User: Which surface of the Pseudomonas aeruginosa methyl-accepting chemotaxis protein does this 80-residue minibinder cover?

Target: AVVDSLNMDITEINTLNQEGVENLQATLRACGELETQAGRGFAVVADEVRNLAHRAQESALQIQKMIEELQVGARE

Starting binder: SLSEAEFKKLLKKIIKAAKKAKKEAQQVLQNLKQDFKDLAKKPDDDKSKEALKALKALIKNVEKEIKALDKLIKDAEKLL

This is the structural model for those sequences.
Amino acid sequence: AVVDSLNMDITEINTLNQEGVENLQATLRACGELETQAGRGFAVVADEVRNLAHRAQESALQIQKMIEELQVGARE
Amino acid sequence: SLSEAEFKKLLKKIIKAAKKAKKEAQQVLQNLKQDFKDLAKKPDDDKSKEALKALKALIKNVEKEIKALDKLIKDAEKLL
Repeated sequence: AVVDSLNMDITEINTLNQEGVENLQATLRACGELETQAGRGFAVVADEVRNLAHRAQESALQIQKMIEELQVGARE
Repeated sequence: SLSEAEFKKLLKKIIKAAKKAKKEAQQVLQNLKQDFKDLAKKPDDDKSKEALKALKALIKNVEKEIKALDKLIKDAEKLL
């Protein structure tokens, strides 16, 4: 039951990571058009968001693996 | 099967990883909110409105991720 809560939590985090990639792409597209017209940098923000999405996905996979190890250990 | 000590060791690793991810997301959130404020001060046009809308959606998503990480941390701490 409590291990099931961890699975639900990591599943929600993975869903949010997928939504984050979509929001990132929309933000980069909109900001890229603004940068072209204004010549101002959202490039720093875009790099930070891209790095966050990458690191968030890496972290979620590591956490998911550890939760799976807990599940296997608990079932024996 | 996992011993109690091994089980708790894994939980502590999960908590540590989730806390690191939360801290990184909080730093990004702070930067995004500042960018939103800066962009909102500029003269308004359709492309600026679209960028603000997209940035607001991204901010909301990062806020949700921070809450989800906090919930994971709390749920894992309950098992210790």

Expert: Its two helices lie along a helical face of the target, covering a largely hydrophobic strip that includes Leu6, Ile13, Leu16, Phe42, Ile63, Met66 and Leu70. The target's charged Asp9, Glu48 and Arg55 offer polar contacts. All structures here are computed rather than measured, as is every verdict on whether binding rises, falls or holds.

User: Call the best design so far the template. Binder Glu65, in helix 2, only grazes target Ile13, Leu16, Asn17 and Ala56. Does the Glu65Gln mutant bind more tightly than the starting design?

Expert: Yes, it is predicted to bind far more tightly, and it becomes the template. Gln65 rests against target Leu16, while binder Leu55 and Leu58 gain contact with target Thr27 and Leu24, respectively. A neutral amide is probably easier to bury beside this hydrophobic surface than a carboxylate of similar size.

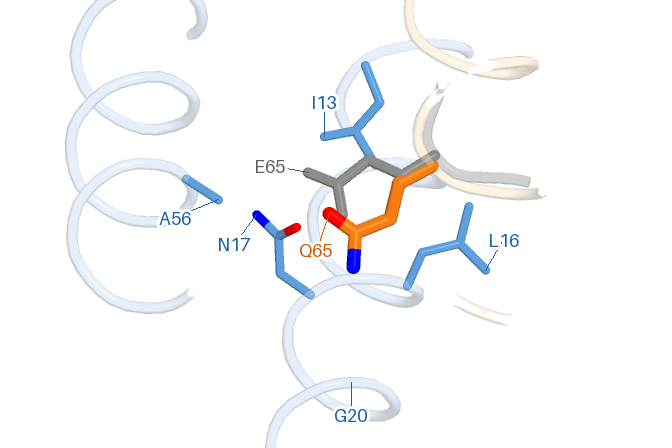
Glu65Gln near target Ile13, Leu16 and Asn17, with the old side chain gray, the new one orange and target residues blue. Only one of the repeated predictions is pictured each time, with dashes for its possible hydrogen bonds; the text counts only contacts that most of the models share.

User: Binder Leu10 touches target Met66, Glu69 and Leu70, and binder Ala51 touches target Ala30 and Leu34. Does Leu10Ile+Ala51Phe hurt or help binding?

Expert: It helps, by prediction, and both substitutions carry forward. Ile10 keeps target Met66 and Leu70, while Phe51 spreads across target Thr27, Ala30, Cys31, Leu34 and Phe42. The ring plausibly fills space that alanine leaves empty, though this pairing cannot separate the two effects.

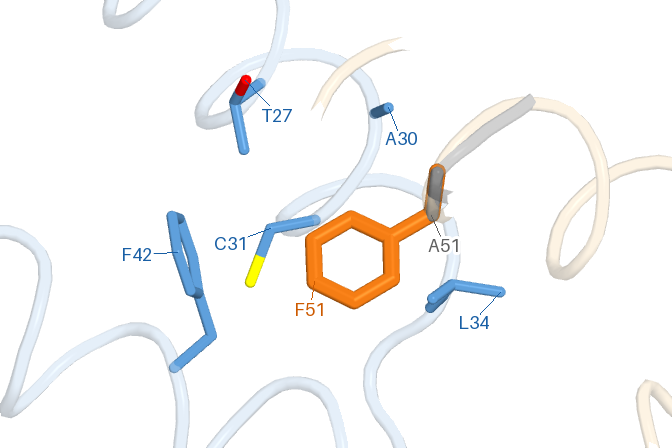
Ala51Phe among target Thr27, Ala30, Cys31, Leu34 and Phe42.

User: Binder Asp35 skims target Phe42 and Val45, and binder Leu79 lies against target Val2 and Leu6. Would Asp35Glu+Leu79Val tighten or loosen the grip?

Expert: Neither, in the predictions, so the template stands. The longer Glu35 reaches target Phe42, while the shorter Val79 keeps target Val2 but loses Leu6. These small changes may cancel, or each may matter little.

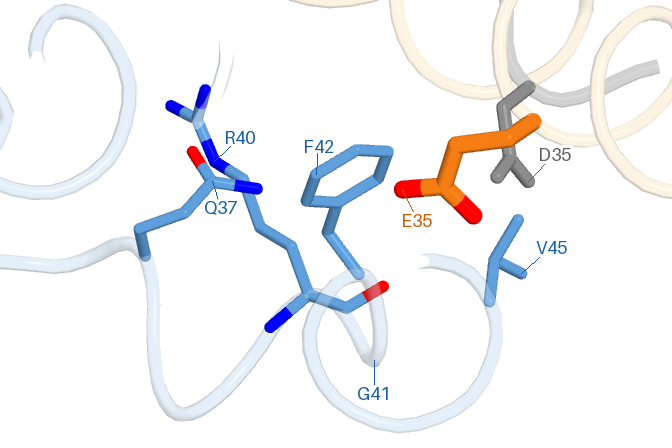
Asp35Glu beside target Phe42 and Val45.

User: Binder Ser1 touches target Glu76, binder Phe51 occupies the patch around target Leu34, and binder Leu72 meets target Leu6, Asp9, Ile13 and Ile63. Should Ser1Val+Phe51His+Leu72Asp bind worse than the template?

Expert: Yes, predicted binding is far worse, and the mutant is dropped. No reliable bound arrangement emerges, so its contacts cannot be described. A more polar ring at 51 and a charge at 72, near target Asp9, could spoil hydrophobic packing, but no single substitution can be blamed.

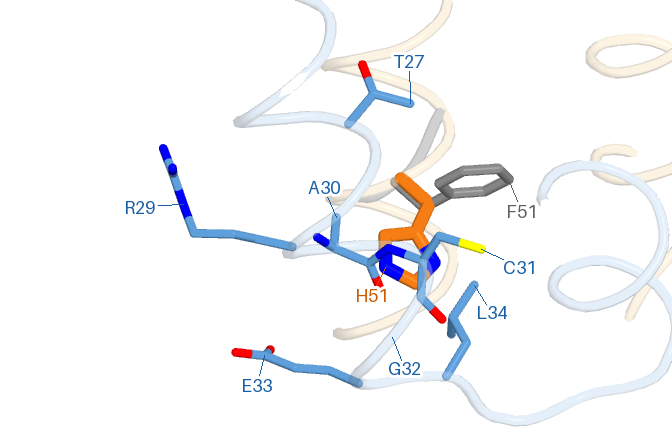
Phe51His laid onto the earlier design's pose, near target Thr27, Ala30, Cys31 and Leu34.

User: Binder Ala17, Ala25 and Leu69 contact target Ile63, Leu52 and Ile13, respectively. Does Ala17Ile+Ala25His+Leu69Tyr bind more tightly than the template?

Expert: Yes, tighter binding is predicted, and this mutant is the new template. Ile17, in helix 1, spans target Ser59, Gln62, Ile63 and Met66, while His25 and Tyr69 keep their predecessors' partners. The extra surface buried by isoleucine is a plausible reason, although the gain belongs to the three together.

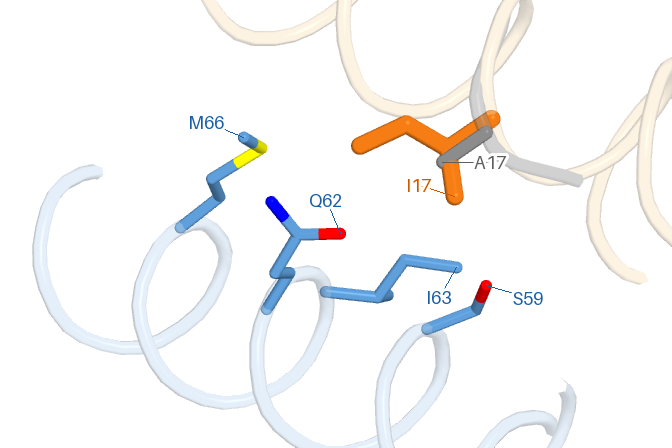
Ala17Ile facing target Ser59, Gln62, Ile63 and Met66.

User: Ser1, in the binder's opening loop, sits against target Glu76. Say whether Ser1Gly hurts or helps.

Expert: Neither, as modelled, and serine stays. Gly1 only brushes target Gly73 and Glu76, and the backbone of binder Leu2 gains a hydrogen bond to that of target Gly73. A side chain at this presumably mobile end seems to contribute little.

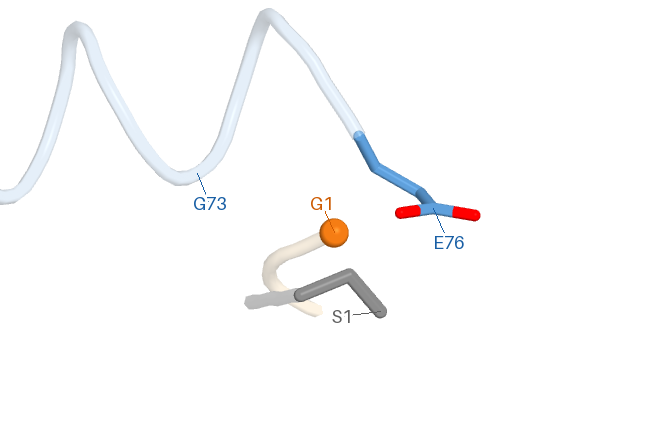
Ser1Gly near target Gly73 and Glu76.

User: Binder Glu24 forms a salt bridge with target Arg55, and binder Leu55 touches target Thr27 and Phe42. Would Glu24Met+Leu55Ile tighten or loosen the grip?

Expert: Neither is expected, so the template is unchanged. Met24 lies along target Leu52 and Arg55, and Ile55 keeps target Phe42 but loses Thr27. Methionine's nonpolar packing may make up for the missing salt bridge.

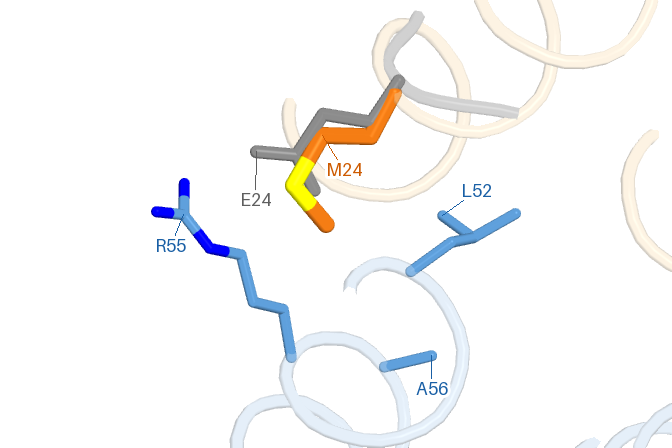
Glu24Met beside target Leu52, Arg55 and Ala56.

User: Binder Phe7, early in helix 1, leans on target Leu70. Should Phe7Gln bind worse than the template?

Expert: No, predicted binding is about the same, and Phe7 remains. Gln7 still reaches target Leu70, although binder Leu2 loses its contact there. This position apparently does not need an aromatic ring.

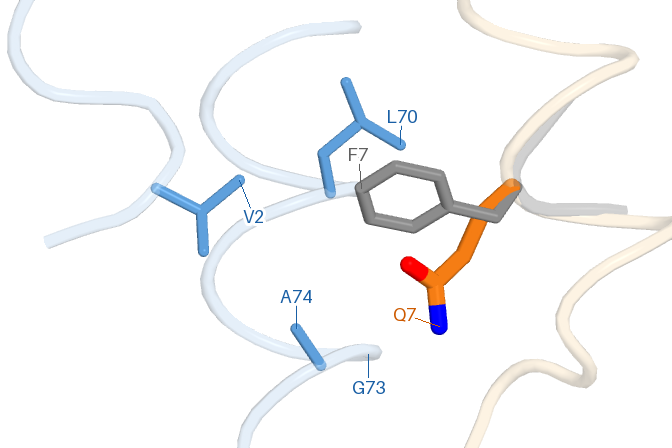
Phe7Gln near target Val2, Leu70 and Gly73.

User: Binder Ser48 hardly reaches target Leu34, while binder Ala54 touches target Thr27 and hydrogen-bonds to it through the backbone. Does Ser48Leu+Ala54Thr bind more tightly?

Expert: No, computed binding is essentially unchanged, and neither is kept. Leu48 remains at the fringe. Thr54 retains the backbone bond, adds another hydrogen bond to target Thr27 and touches target Ala26. The new bond may merely replace one with water.

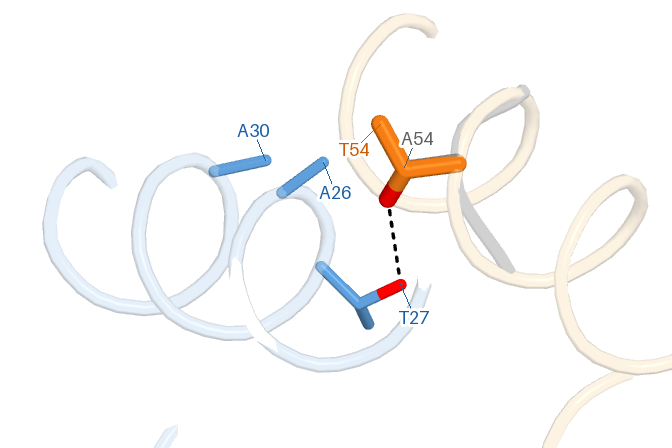
Ala54Thr next to target Ala26, Thr27 and Ala30.

User: Binder Asp35 has only glancing contact with target Phe42 and Val45, and binder Asp75 touches target Ser5 close to the like-charged target Asp9. Does Asp35Ile+Asp75Asn hurt or help?

Expert: Neither, by prediction, so the template holds. Ile35 settles against target Phe42 and Val45, Asn75 hydrogen-bonds to target Asp9, and binder Lys71 gains a salt bridge with target Glu12. Binder Leu58 loses target Val49, but the changes look favorable overall and do not readily explain the flat result.

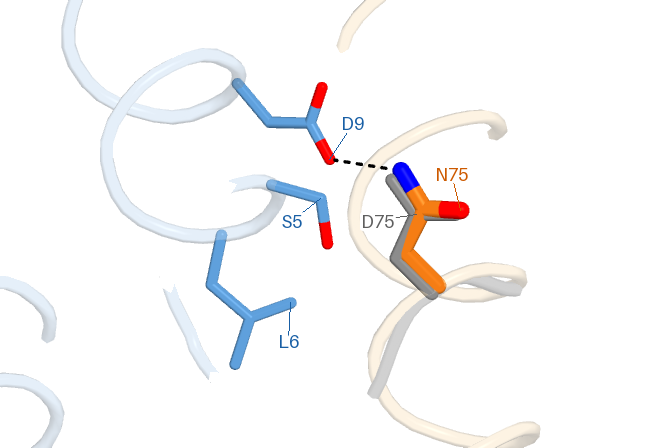
Asp75Asn near target Ser5, Leu6 and Asp9.

User: In helix 2, binder Leu55 meets target Thr27 and Phe42, binder Gln65 meets target Leu16, and binder Ala76 grazes target Leu6. Would Leu55Phe+Gln65Tyr+Ala76Phe tighten or loosen the grip?

Expert: Loosen it, the predictions say, and the mutant is set aside. The binder shifts, placing Phe55 on target Leu34, Tyr65 on target Gly20, Leu24 and Ala56, and Phe76 on target Ile13 and Ile67. Binder Phe51 loses target Thr27, and binder Leu32 loses target Val45. Together, the new rings are probably too bulky for the original fit.

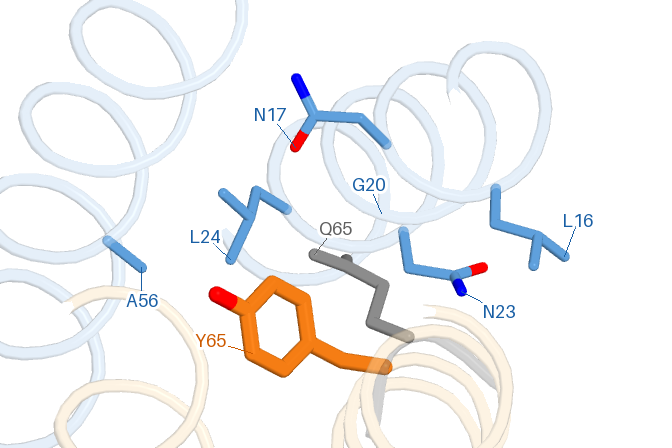
Gln65Tyr among target Leu16, Gly20, Leu24 and Ala56.

User: Binder Phe51 and Leu55 share target Thr27 and Phe42, while binder Leu72 sits among target Leu6, Asp9, Ile13 and Ile63. Should Phe51Glu+Leu55Asn+Leu72Glu bind worse than the template?

Expert: Yes, far worse as modelled, so it is discarded. The binder sits differently, with Glu51 against target Ala38 and Phe42, Asn55 lacking a consistent partner, and Glu72 scarcely touching the target. Charged and polar groups likely cost too much to strip of water on these hydrophobic patches, though their individual shares are unknown.

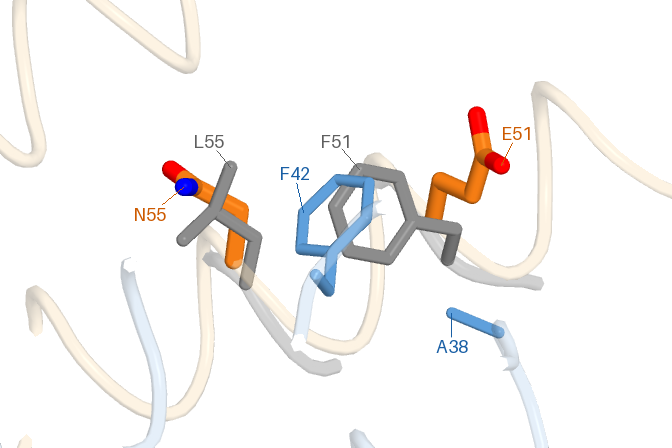
Phe51Glu+Leu55Asn near target Ala38 and Phe42, with the old binder laid onto the new pose.

User: Binder Ser48 skims target Leu34, binder Ala54 rests on target Thr27, and binder Asp75 lies by target Ser5 and Asp9. Does Ser48Ala+Ala54Glu+Asp75Asn bind more tightly?

Expert: No, predicted binding is essentially unchanged, and the template stays. Ala48 remains marginal, while Glu54 touches target Ala26 and Thr27 and keeps the backbone bond. Asn75 hydrogen-bonds to target Asp9, and binder Lys71 moves its salt bridge from target Asp9 to Glu12. These polar exchanges may be roughly even trades.

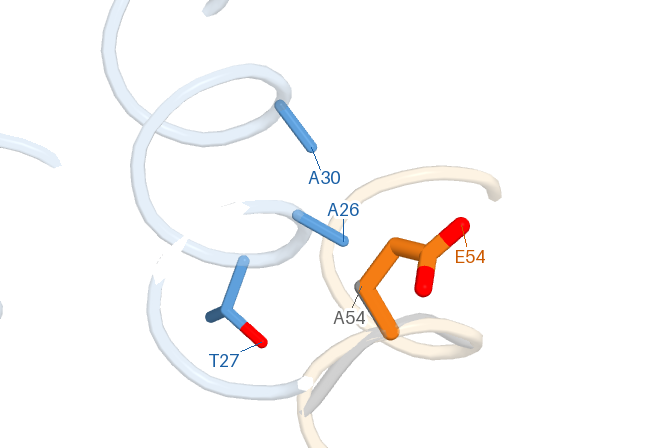
Ala54Glu next to target Ala26, Thr27 and Ala30.

User: Binder Asn31, in helix 1, hydrogen-bonds to target Glu48. Say whether Asn31Lys hurts or helps.

Expert: Neither, as computed, and it is not adopted. Lys31 forms a salt bridge with target Glu48, while binder Leu58 loses target Val49. An ion pair open to water is probably worth little more than the hydrogen bond it replaces.

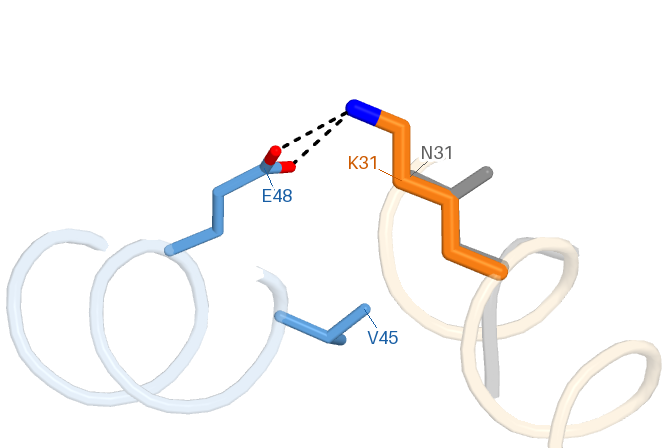
Asn31Lys beside target Val45 and Glu48.

User: Binder Tyr69, in helix 2, lies against target Ile13. Would Tyr69Asn tighten or loosen the grip?

Expert: Likely neither, according to the predictions, so Tyr69 stays. Asn69 makes only faint contact with target Ile13, while binder Asn61 and Gln65 pick up target Gly20 and Asn17, respectively. The ring seems dispensable, suggesting that the earlier joint gain owes more to Ile17 or His25.

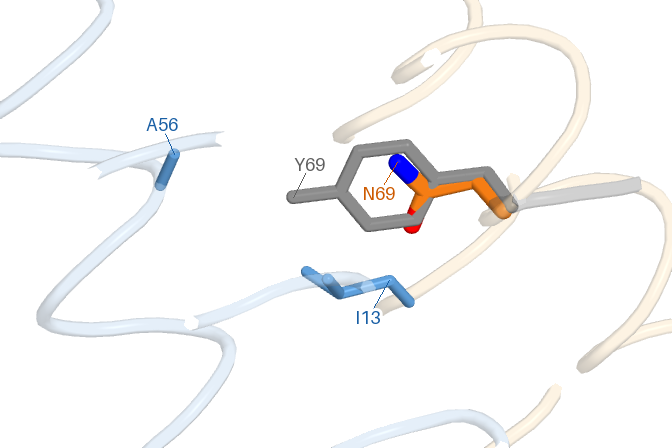
Tyr69Asn near target Ile13 and Ala56.

User: Returning to binder Asn31 and its hydrogen bond with target Glu48, should Asn31Gln bind worse than the template?

Expert: No, it is expected to bind about equally well, and Asn31 remains. Gln31 preserves the bond and also touches target Val45. As with lysine, a longer polar partner for target Glu48 seems to fit without adding much.

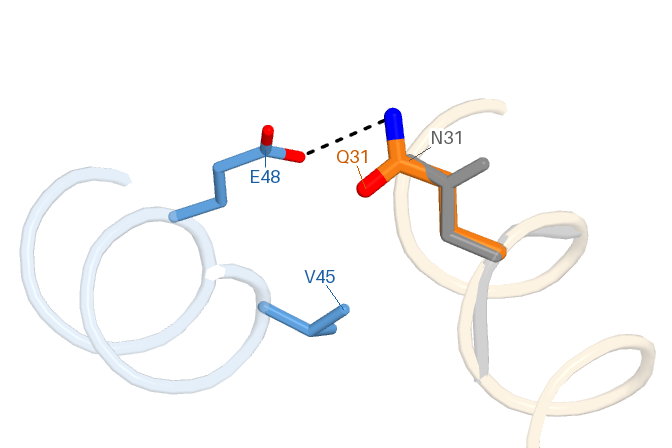
Asn31Gln beside target Val45 and Glu48.

User: Binder Ile10 contacts target Met66 and Leu70, and binder Leu55 contacts target Thr27 and Phe42. Does Ile10Thr+Leu55Ile bind more tightly?

Expert: No, modelled binding is essentially unchanged, and neither carries forward. Thr10 keeps both partners, perhaps because it branches like isoleucine. Ile55 retains target Phe42, and binder Ala57 gains a backbone hydrogen bond to target Asn23. Both positions seem to tolerate modest changes.

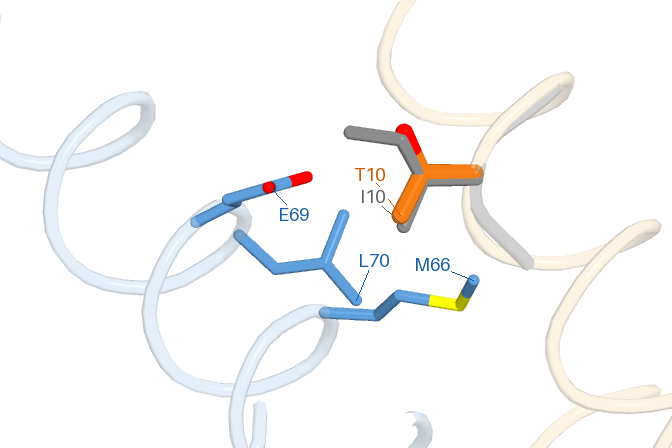
Ile10Thr near target Met66, Glu69 and Leu70.

User: Which design comes out best overall?

Expert: The one carrying Leu10Ile+Ala17Ile+Ala25His+Ala51Phe+Glu65Gln+Leu69Tyr. It is predicted to bind far better than the start, with a confidently modelled interface.

Final binder: SLSEAEFKKILKKIIKIAKKAKKEHQQVLQNLKQDFKDLAKKPDDDKSKEFLKALKALIKNVEKQIKAYDKLIKDAEKLL

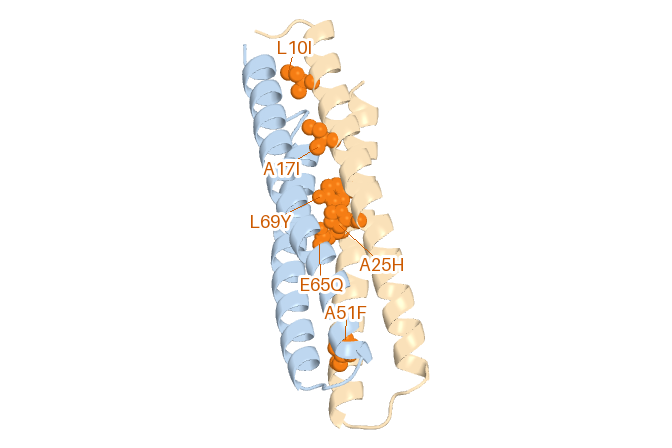
The whole final complex, with the target pale blue, the binder pale orange and side chains that differ from the start as orange spheres.

User: What does this target want from a binder?

Expert: The predictions favor well-fitted, uncharged side chains along its hydrophobic strip. The clearest case is binder position 65, beside target Leu16, where replacing glutamate with glutamine brings a large predicted gain by itself. Evidence from combined substitutions also favors phenylalanine at binder 51 against target Leu34 and Phe42, isoleucine at 17 against target Ile63 and Met66, leucine at 72 among target Leu6, Ile13 and Ile63, and leucine or isoleucine at 55 against target Phe42.

Binder positions 1, 7, 10, 24, 31, 35, 48, 54, 69, 75 and 79 accept the alternatives in the neutral mutants, where added hydrogen bonds and salt bridges bring no clear predicted benefit. The predictions argue against making the cluster of binder positions 51, 55 and 72 acidic or polar, and against crowding aromatic rings into 55, 65 and 76 at once.